Side-chain changes in a nanobody modelled against a Streptomyces RICIN domain-containing protein

The surface covered by the starting nanobody is a loop-rich stretch near the N-terminus of a Streptomyces RICIN domain-containing protein, together with hydrophobic and polar side chains from neighbouring strands. All structures and outcomes here are computed, and no binding has been measured.

Target sequence: MGSVLAAPAQAAPTASAFIHQQSGRCLDGSVSQGIRLNTCNTGAYQSWTQVGNALRHSQSGMCLDGSISAGVRLNTCNQSVHQNWL

Starting nanobody: QVQLVESVGGLVQPGDSLRLSCAASGPTFSNYLMAWFRQVPGKEREFVSHITSGGYTRYADSVEGRFTISRDSAKRTVYLQMNTLAPEDTAAYYCAAYRSVGGFVFPRLTHASWGQGTLVTVSS

The predicted pose of the binder on its target:
Amino acid sequence: MGSVLAAPAQAAPTASAFIHQQSGRCLDGSVSQGIRLNTCNTGAYQSWTQVGNALRHSQSGMCLDGSISAGVRLNTCNQSVHQNWL
Amino acid sequence: QVQLVESVGGLVQPGDSLRLSCAASGPTFSNYLMAWFRQVPGKEREFVSHITSGGYTRYADSVEGRFTISRDSAKRTVYLQMNTLAPEDTAAYYCAAYRSVGGFVFPRLTHASWGQGTLVTVSS
Repeated sequence: MGSVLAAPAQAAPTASAFIHQQSGRCLDGSVSQGIRLNTCNTGAYQSWTQVGNALRHSQSGMCLDGSISAGVRLNTCNQSVHQNWL
Repeated sequence: QVQLVESVGGLVQPGDSLRLSCAASGPTFSNYLMAWFRQVPGKEREFVSHITSGGYTRYADSVEGRFTISRDSAKRTVYLQMNTLAPEDTAAYYCAAYRSVGGFVFPRLTHASWGQGTLVTVSS
């Protein structure tokens, strides 16, 4: 299995893993299962791109979204404060 | 800002072991993911190993089973124990630190802090 860390700038910006320090797991998302921490892999379900201050999920094309009422989930990218993570 | 200083590398023979260390100075060592990379002249810098602040490790396939990363929070130091060295391990080795936010590291968005690098040469 390859590295989830990027080498220093060697190509155009690409998607990246989101590594949880205290578990060593990666942020993983799917439309059907929601957001969770899974064993790190190099797959699209654990691949995230910065778009403005939002995090866009490679597999679904949706953004990480959070509100008290809906929790943390994937949602259509909408530039709202609920998607402002970075 | 964290500053990283690698130990002196060396010239060794095939089959030998060598331990690199990387001392970190600056704010809060305990929040960093620490990593080692290496670079052969003319090639891109490649991942060797990382250790999270929680102690979880990963290795490149080419070094797994031979290299061990560890960290010592009291000494603010990360180590790379390199066993069974081969000529293919000849490279400049770089220590890197990735700052976490909210307990996560996002490597492509976090500009890592880098050491100056240290040369390890394994005779052929």

Numbering is sequential along each chain and follows no antibody scheme. Initially, the binder's CDR2 lies along target Q21 to G24, while CDR3 runs beside target S16 to Q21 and reaches L37, W48, Q50 and L55. Every change is in the binder, and each mutant is compared with the parent, the best design up to that point.

The first mutant combines T to E at position 52 with G to D at position 103, and is predicted to be severely damaging. In the parent, T52 in CDR2 and G103 in CDR3 both hydrogen-bond to the backbone of target Q21. The mutant cannot be placed reliably. Larger, charged residues may fit poorly here, although the two effects cannot be separated.

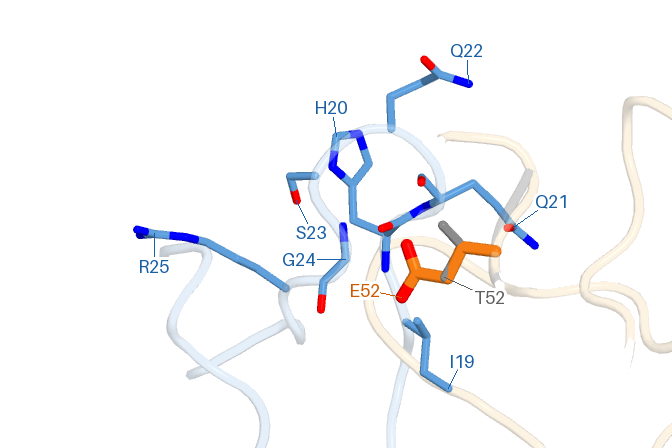
T to E at position 52, overlaid on the parent's pose near target H20, Q21 and Q22, with the old side chain gray, the new one orange and target residues blue. Dashes in these pictures mark polar contacts in a single prediction; only those that persist from model to model count as bonds in the text.

Y to G at position 98 with V to P at position 105, both in CDR3, is also predicted to be highly damaging. No dependable binding mode emerges. Y98 has no persistent contact, whereas V105 pairs its backbone with that of target I19. Proline lacks an amide hydrogen and may break this pairing, while glycine may loosen the loop.

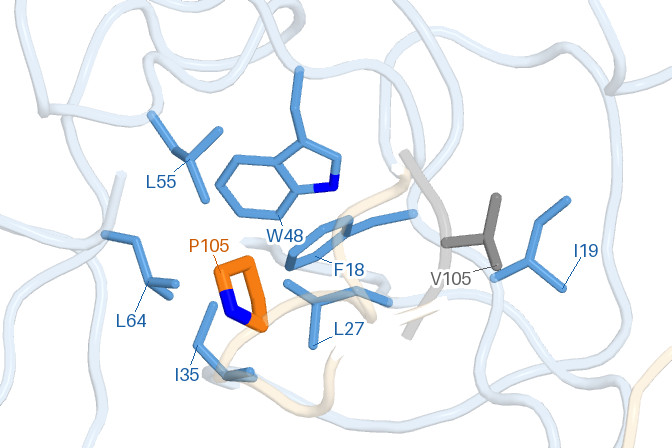
V to P at position 105, overlaid on the parent's pose near target F18 and I19.

G to S at position 54 is predicted to be tolerated. The glycine makes a backbone hydrogen bond with target Q21, and serine bonds to the backbones of both Q21 and Q22. This CDR2 site appears to have room for a small polar group, but the extra contact brings no clear gain, and the parent stays.

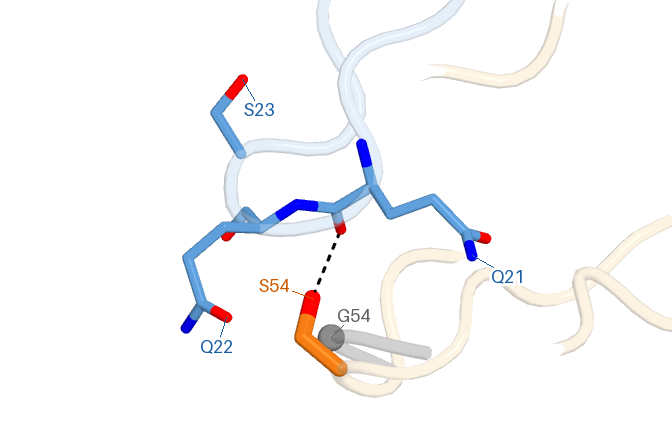
G to S at position 54, with target Q21, Q22 and S23.

Pairing S to G at position 53 with F to D at position 106 is predicted to be damaging. G53 keeps the backbone bond to target Q21. In CDR3, however, F106 rests against target S16, A17, F18, W48 and L55, and aspartate holds none of these. Neighbouring P107 and R108 also lose interactions. A charge probably suits this largely hydrophobic patch poorly, though the glycine may contribute.

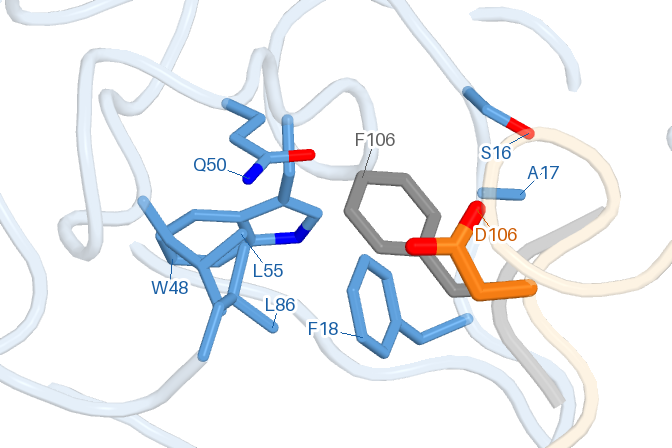
F to D at position 106, with target F18, W48 and L55.

The conservative change L to I at position 33, in CDR1, is predicted to be damaging. Leucine touches target I19 and Q21, but with isoleucine the binder's placement is uncertain. Since the two are isomers, branching closer to the backbone may be what spoils the fit.

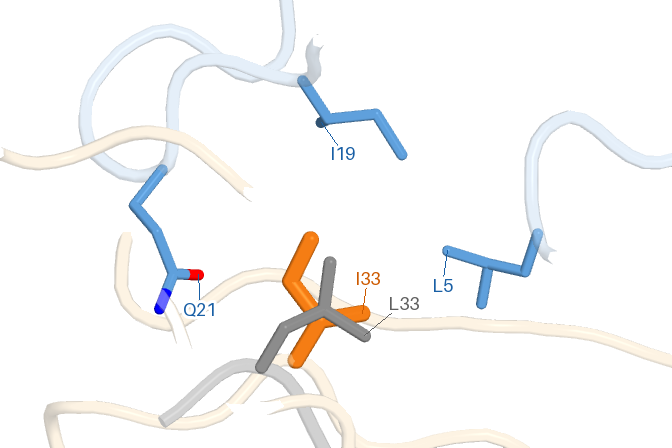
L to I at position 33, with target L5, I19 and Q21.

For F to S at position 104, the change is predicted to be severely damaging. The CDR3 phenylalanine lies against target F18, I19, H20 and L37, and the serine mutant has no trustworthy pose. A small polar side chain presumably cannot replace that broad nonpolar surface.

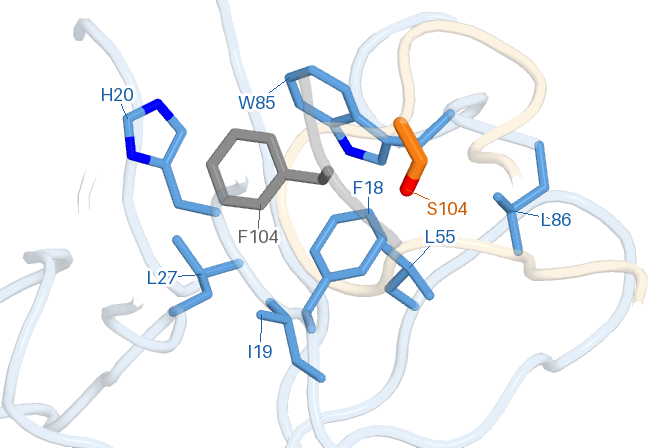
F to S at position 104, overlaid on the parent's pose near target F18, I19 and H20.

Y to F at position 56 together with F to I at position 106 is predicted to be advantageous. F56 covers target Q22, S23 and G24 just as tyrosine does, while I106 retains only target F18. Elsewhere, binder R58 gains a hydrogen bond to the backbone of target C40. The contacts do not clearly explain the gain or assign it to either change. Both are carried into the new parent.

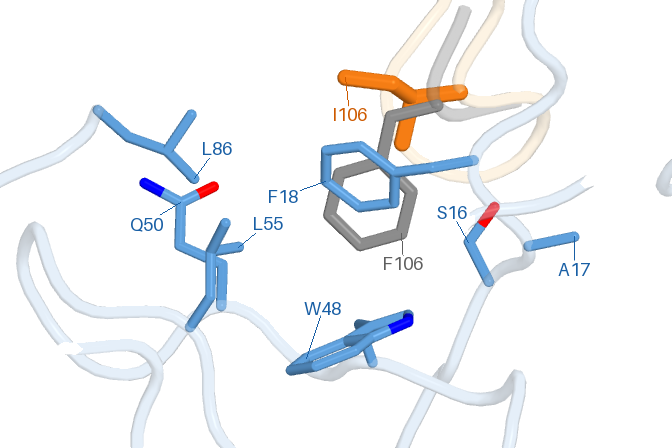
F to I at position 106, with target F18, W48 and L55.

A mutant with Y to L at position 59 and R to T at position 108 is predicted to be tolerated. Position 59 stays clear of the target. In CDR3, threonine preserves arginine's contacts with target T14 and S16, including the backbone bond, and adds a hydrogen bond to S16. The positive charge therefore seems dispensable. Neither change is kept.

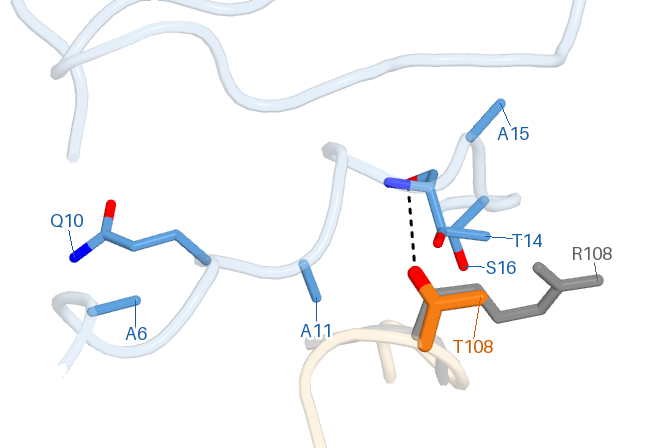
R to T at position 108, with target T14, A15 and S16.

Together, S to Y at position 53 and P to R at position 107 are predicted to be strongly damaging. Y53 keeps the backbone bond to target Q21 and leans on Q21 and Q22, but R107 only grazes target I19, where proline sits closely. The binder moves, and its L33 leaves target Q21. Added bulk or the loss of proline's rigidity could be responsible.

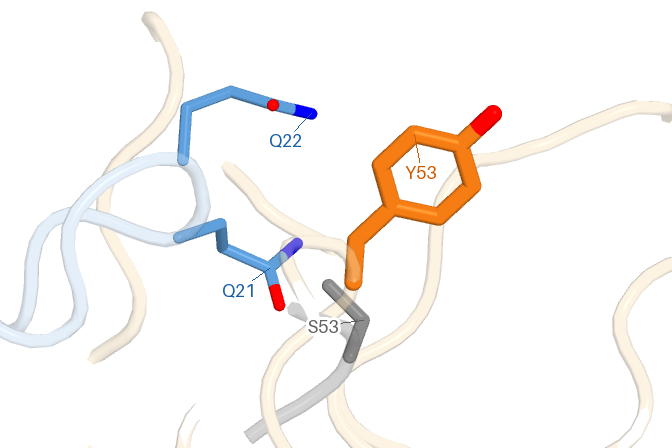
S to Y at position 53, with target Q21 and Q22.

On its own, T to D at position 52 is predicted to be very damaging. Threonine's bond to the backbone of target Q21 gives way to an unresolved binding mode. Like glutamate earlier, aspartate is charged and normally cannot donate a side-chain hydrogen bond, so the site may need a small neutral donor.

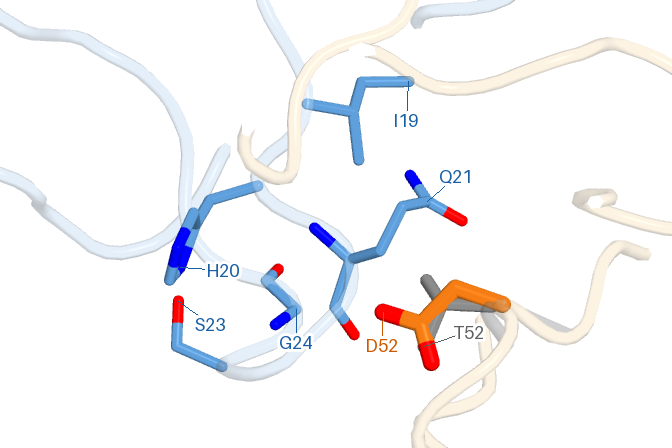
T to D at position 52, overlaid on the parent's pose near target H20, Q21 and S23.

R to F at position 58, in CDR2, is predicted to be advantageous and joins the parent. Arginine hydrogen-bonds to the backbone of target C40, whereas phenylalanine rests against target M1. A nonpolar ring may suit this site better than a flexible cation, but M1 lies at a probably mobile chain end, so that particular contact is weak evidence.

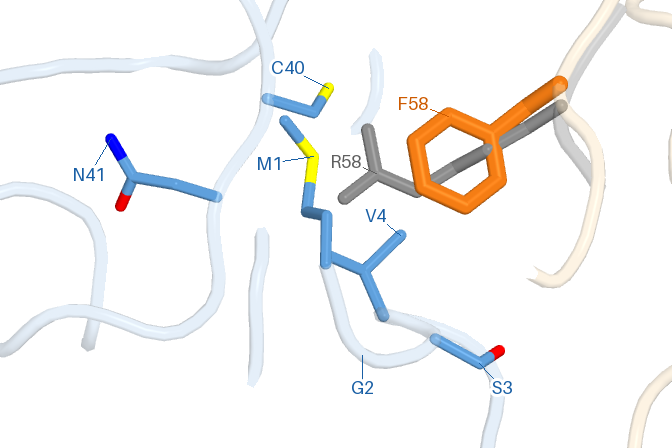
R to F at position 58, with target M1 and C40.

The reversal F to R at position 58, accompanied by I to L at position 106, is predicted to be damaging. R58 still touches target M1 and bonds to the backbone of G2, while L106 meets target F18 as isoleucine does. Binder L33 loses target Q21. The result agrees with a preference for F58, although leucine may share the cost.

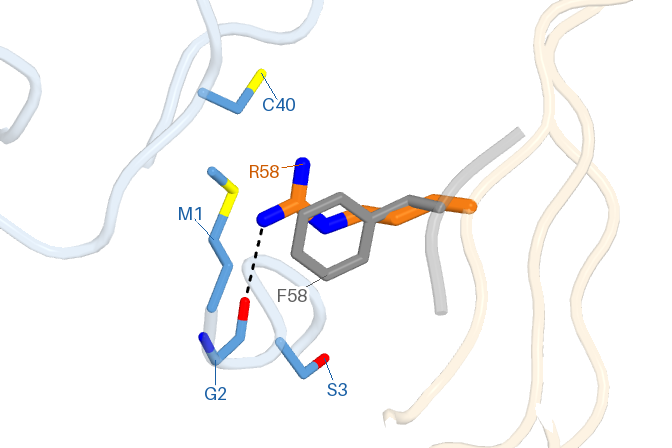
F to R at position 58, with target M1, G2 and S3.

Adding a hydroxyl through F to Y at position 104 is predicted to be damaging. The ring remains against target F18, I19 and H20 but loses L37. With the serine result, this suggests a site that favors a large, wholly nonpolar side chain.

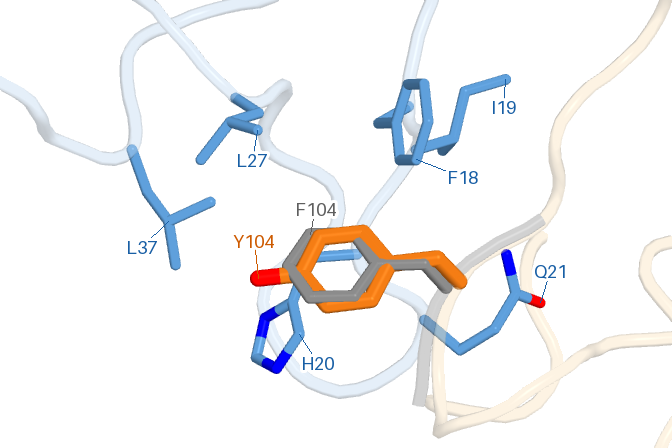
F to Y at position 104, with target F18, I19, H20 and L37.

F to Y at position 56 combined with I to H at position 106 is predicted to be advantageous. The restored tyrosine keeps target Q22 to G24. Where isoleucine reaches only target F18, H106 also touches S16 and A17 and hydrogen-bonds to the backbones of S16 and W48. The binder repositions, with framework R45 bonding to target Q10 and framework F47 moving onto target A12 and P13. Histidine's compact polar ring plausibly helps, but is not tested alone. This mutant becomes the parent.

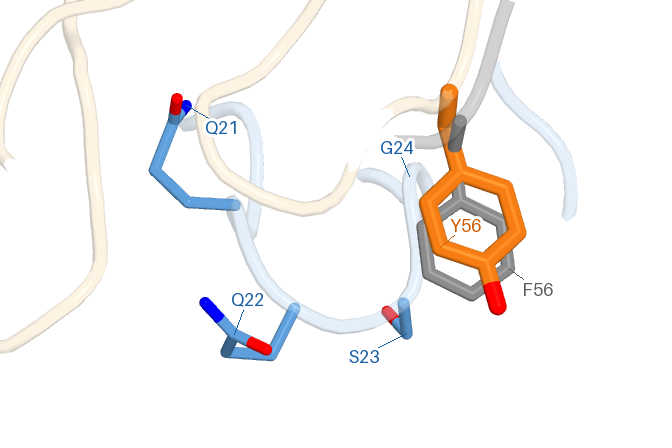
F to Y at position 56, with target Q22, S23 and G24.

G to Q at position 103 with H to W at position 106 is predicted to be severely damaging. Q103 retains the backbone bond to target Q21. Tryptophan spreads as far as target Q50, L55 and L86 but loses the bond to W48. The binder shifts, giving up its framework contacts with target Q10 and A12. Either larger side chain may displace it, and the wider contact does not compensate.

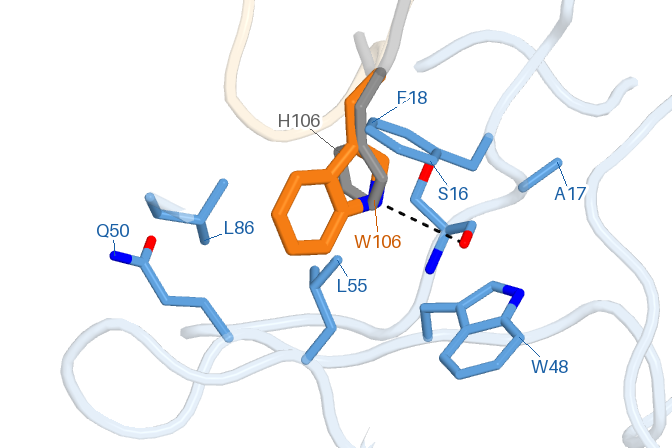
H to W at position 106, with target F18, W48, L55 and L86.

With Y to D at position 56 and H to G at position 111, the mutant is predicted to be damaging. Position 111 in CDR3 has no lasting contact in either form. D56 keeps only target G24, and the framework slides away from target Q10, A12 and P13. Loss of the ring is a likely cause, though glycine could also destabilize CDR3.

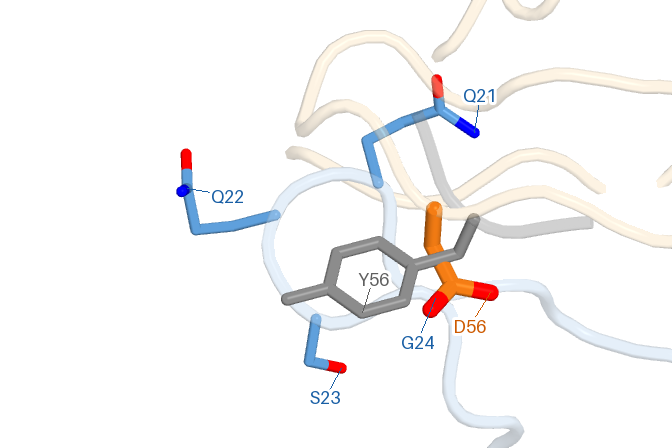
Y to D at position 56, with target Q22, S23 and G24.

The best design is thus the parent carrying F58 and H106, its only differences from the start. It is predicted to be far better than the starting nanobody, with a confidently modelled interface in which F58 now lies against target P13 and T14.

Final nanobody: QVQLVESVGGLVQPGDSLRLSCAASGPTFSNYLMAWFRQVPGKEREFVSHITSGGYTFYADSVEGRFTISRDSAKRTVYLQMNTLAPEDTAAYYCAAYRSVGGFVHPRLTHASWGQGTLVTVSS

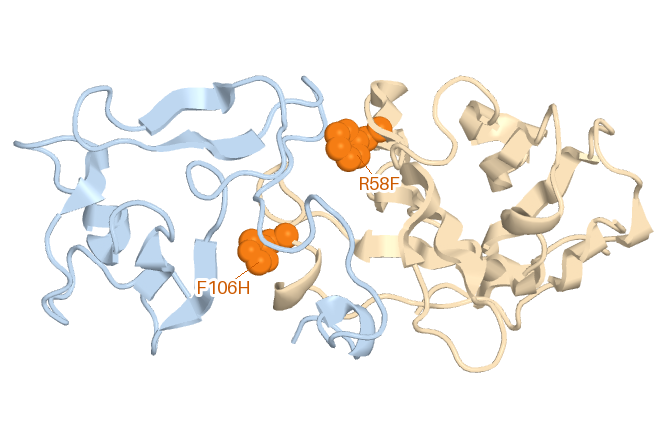
The final complex, with the target pale blue, the binder pale orange and side chains that differ from the start as orange spheres.

Overall, the predictions favor a binder that surrounds target I19 to Q21 with backbone hydrogen bonds from positions 53, 54, 103 and 105, supported by threonine at 52 and leucine at 33. They favor phenylalanine at 104 against target F18 and L37, an aromatic ring at 56 over target Q22 to G24, and phenylalanine over arginine at 58. The best design has histidine at 106, bonding to the backbones of target S16 and W48, while positions 54, 59 and 108 allow some variation.

The changes to avoid are aspartate at 52, isoleucine at 33, and serine or tyrosine at 104. On the weaker evidence of paired changes, the predictions also disfavor acids at 56, 103 and 106, proline at 105, and added bulk at 53, 103, 106 or 107.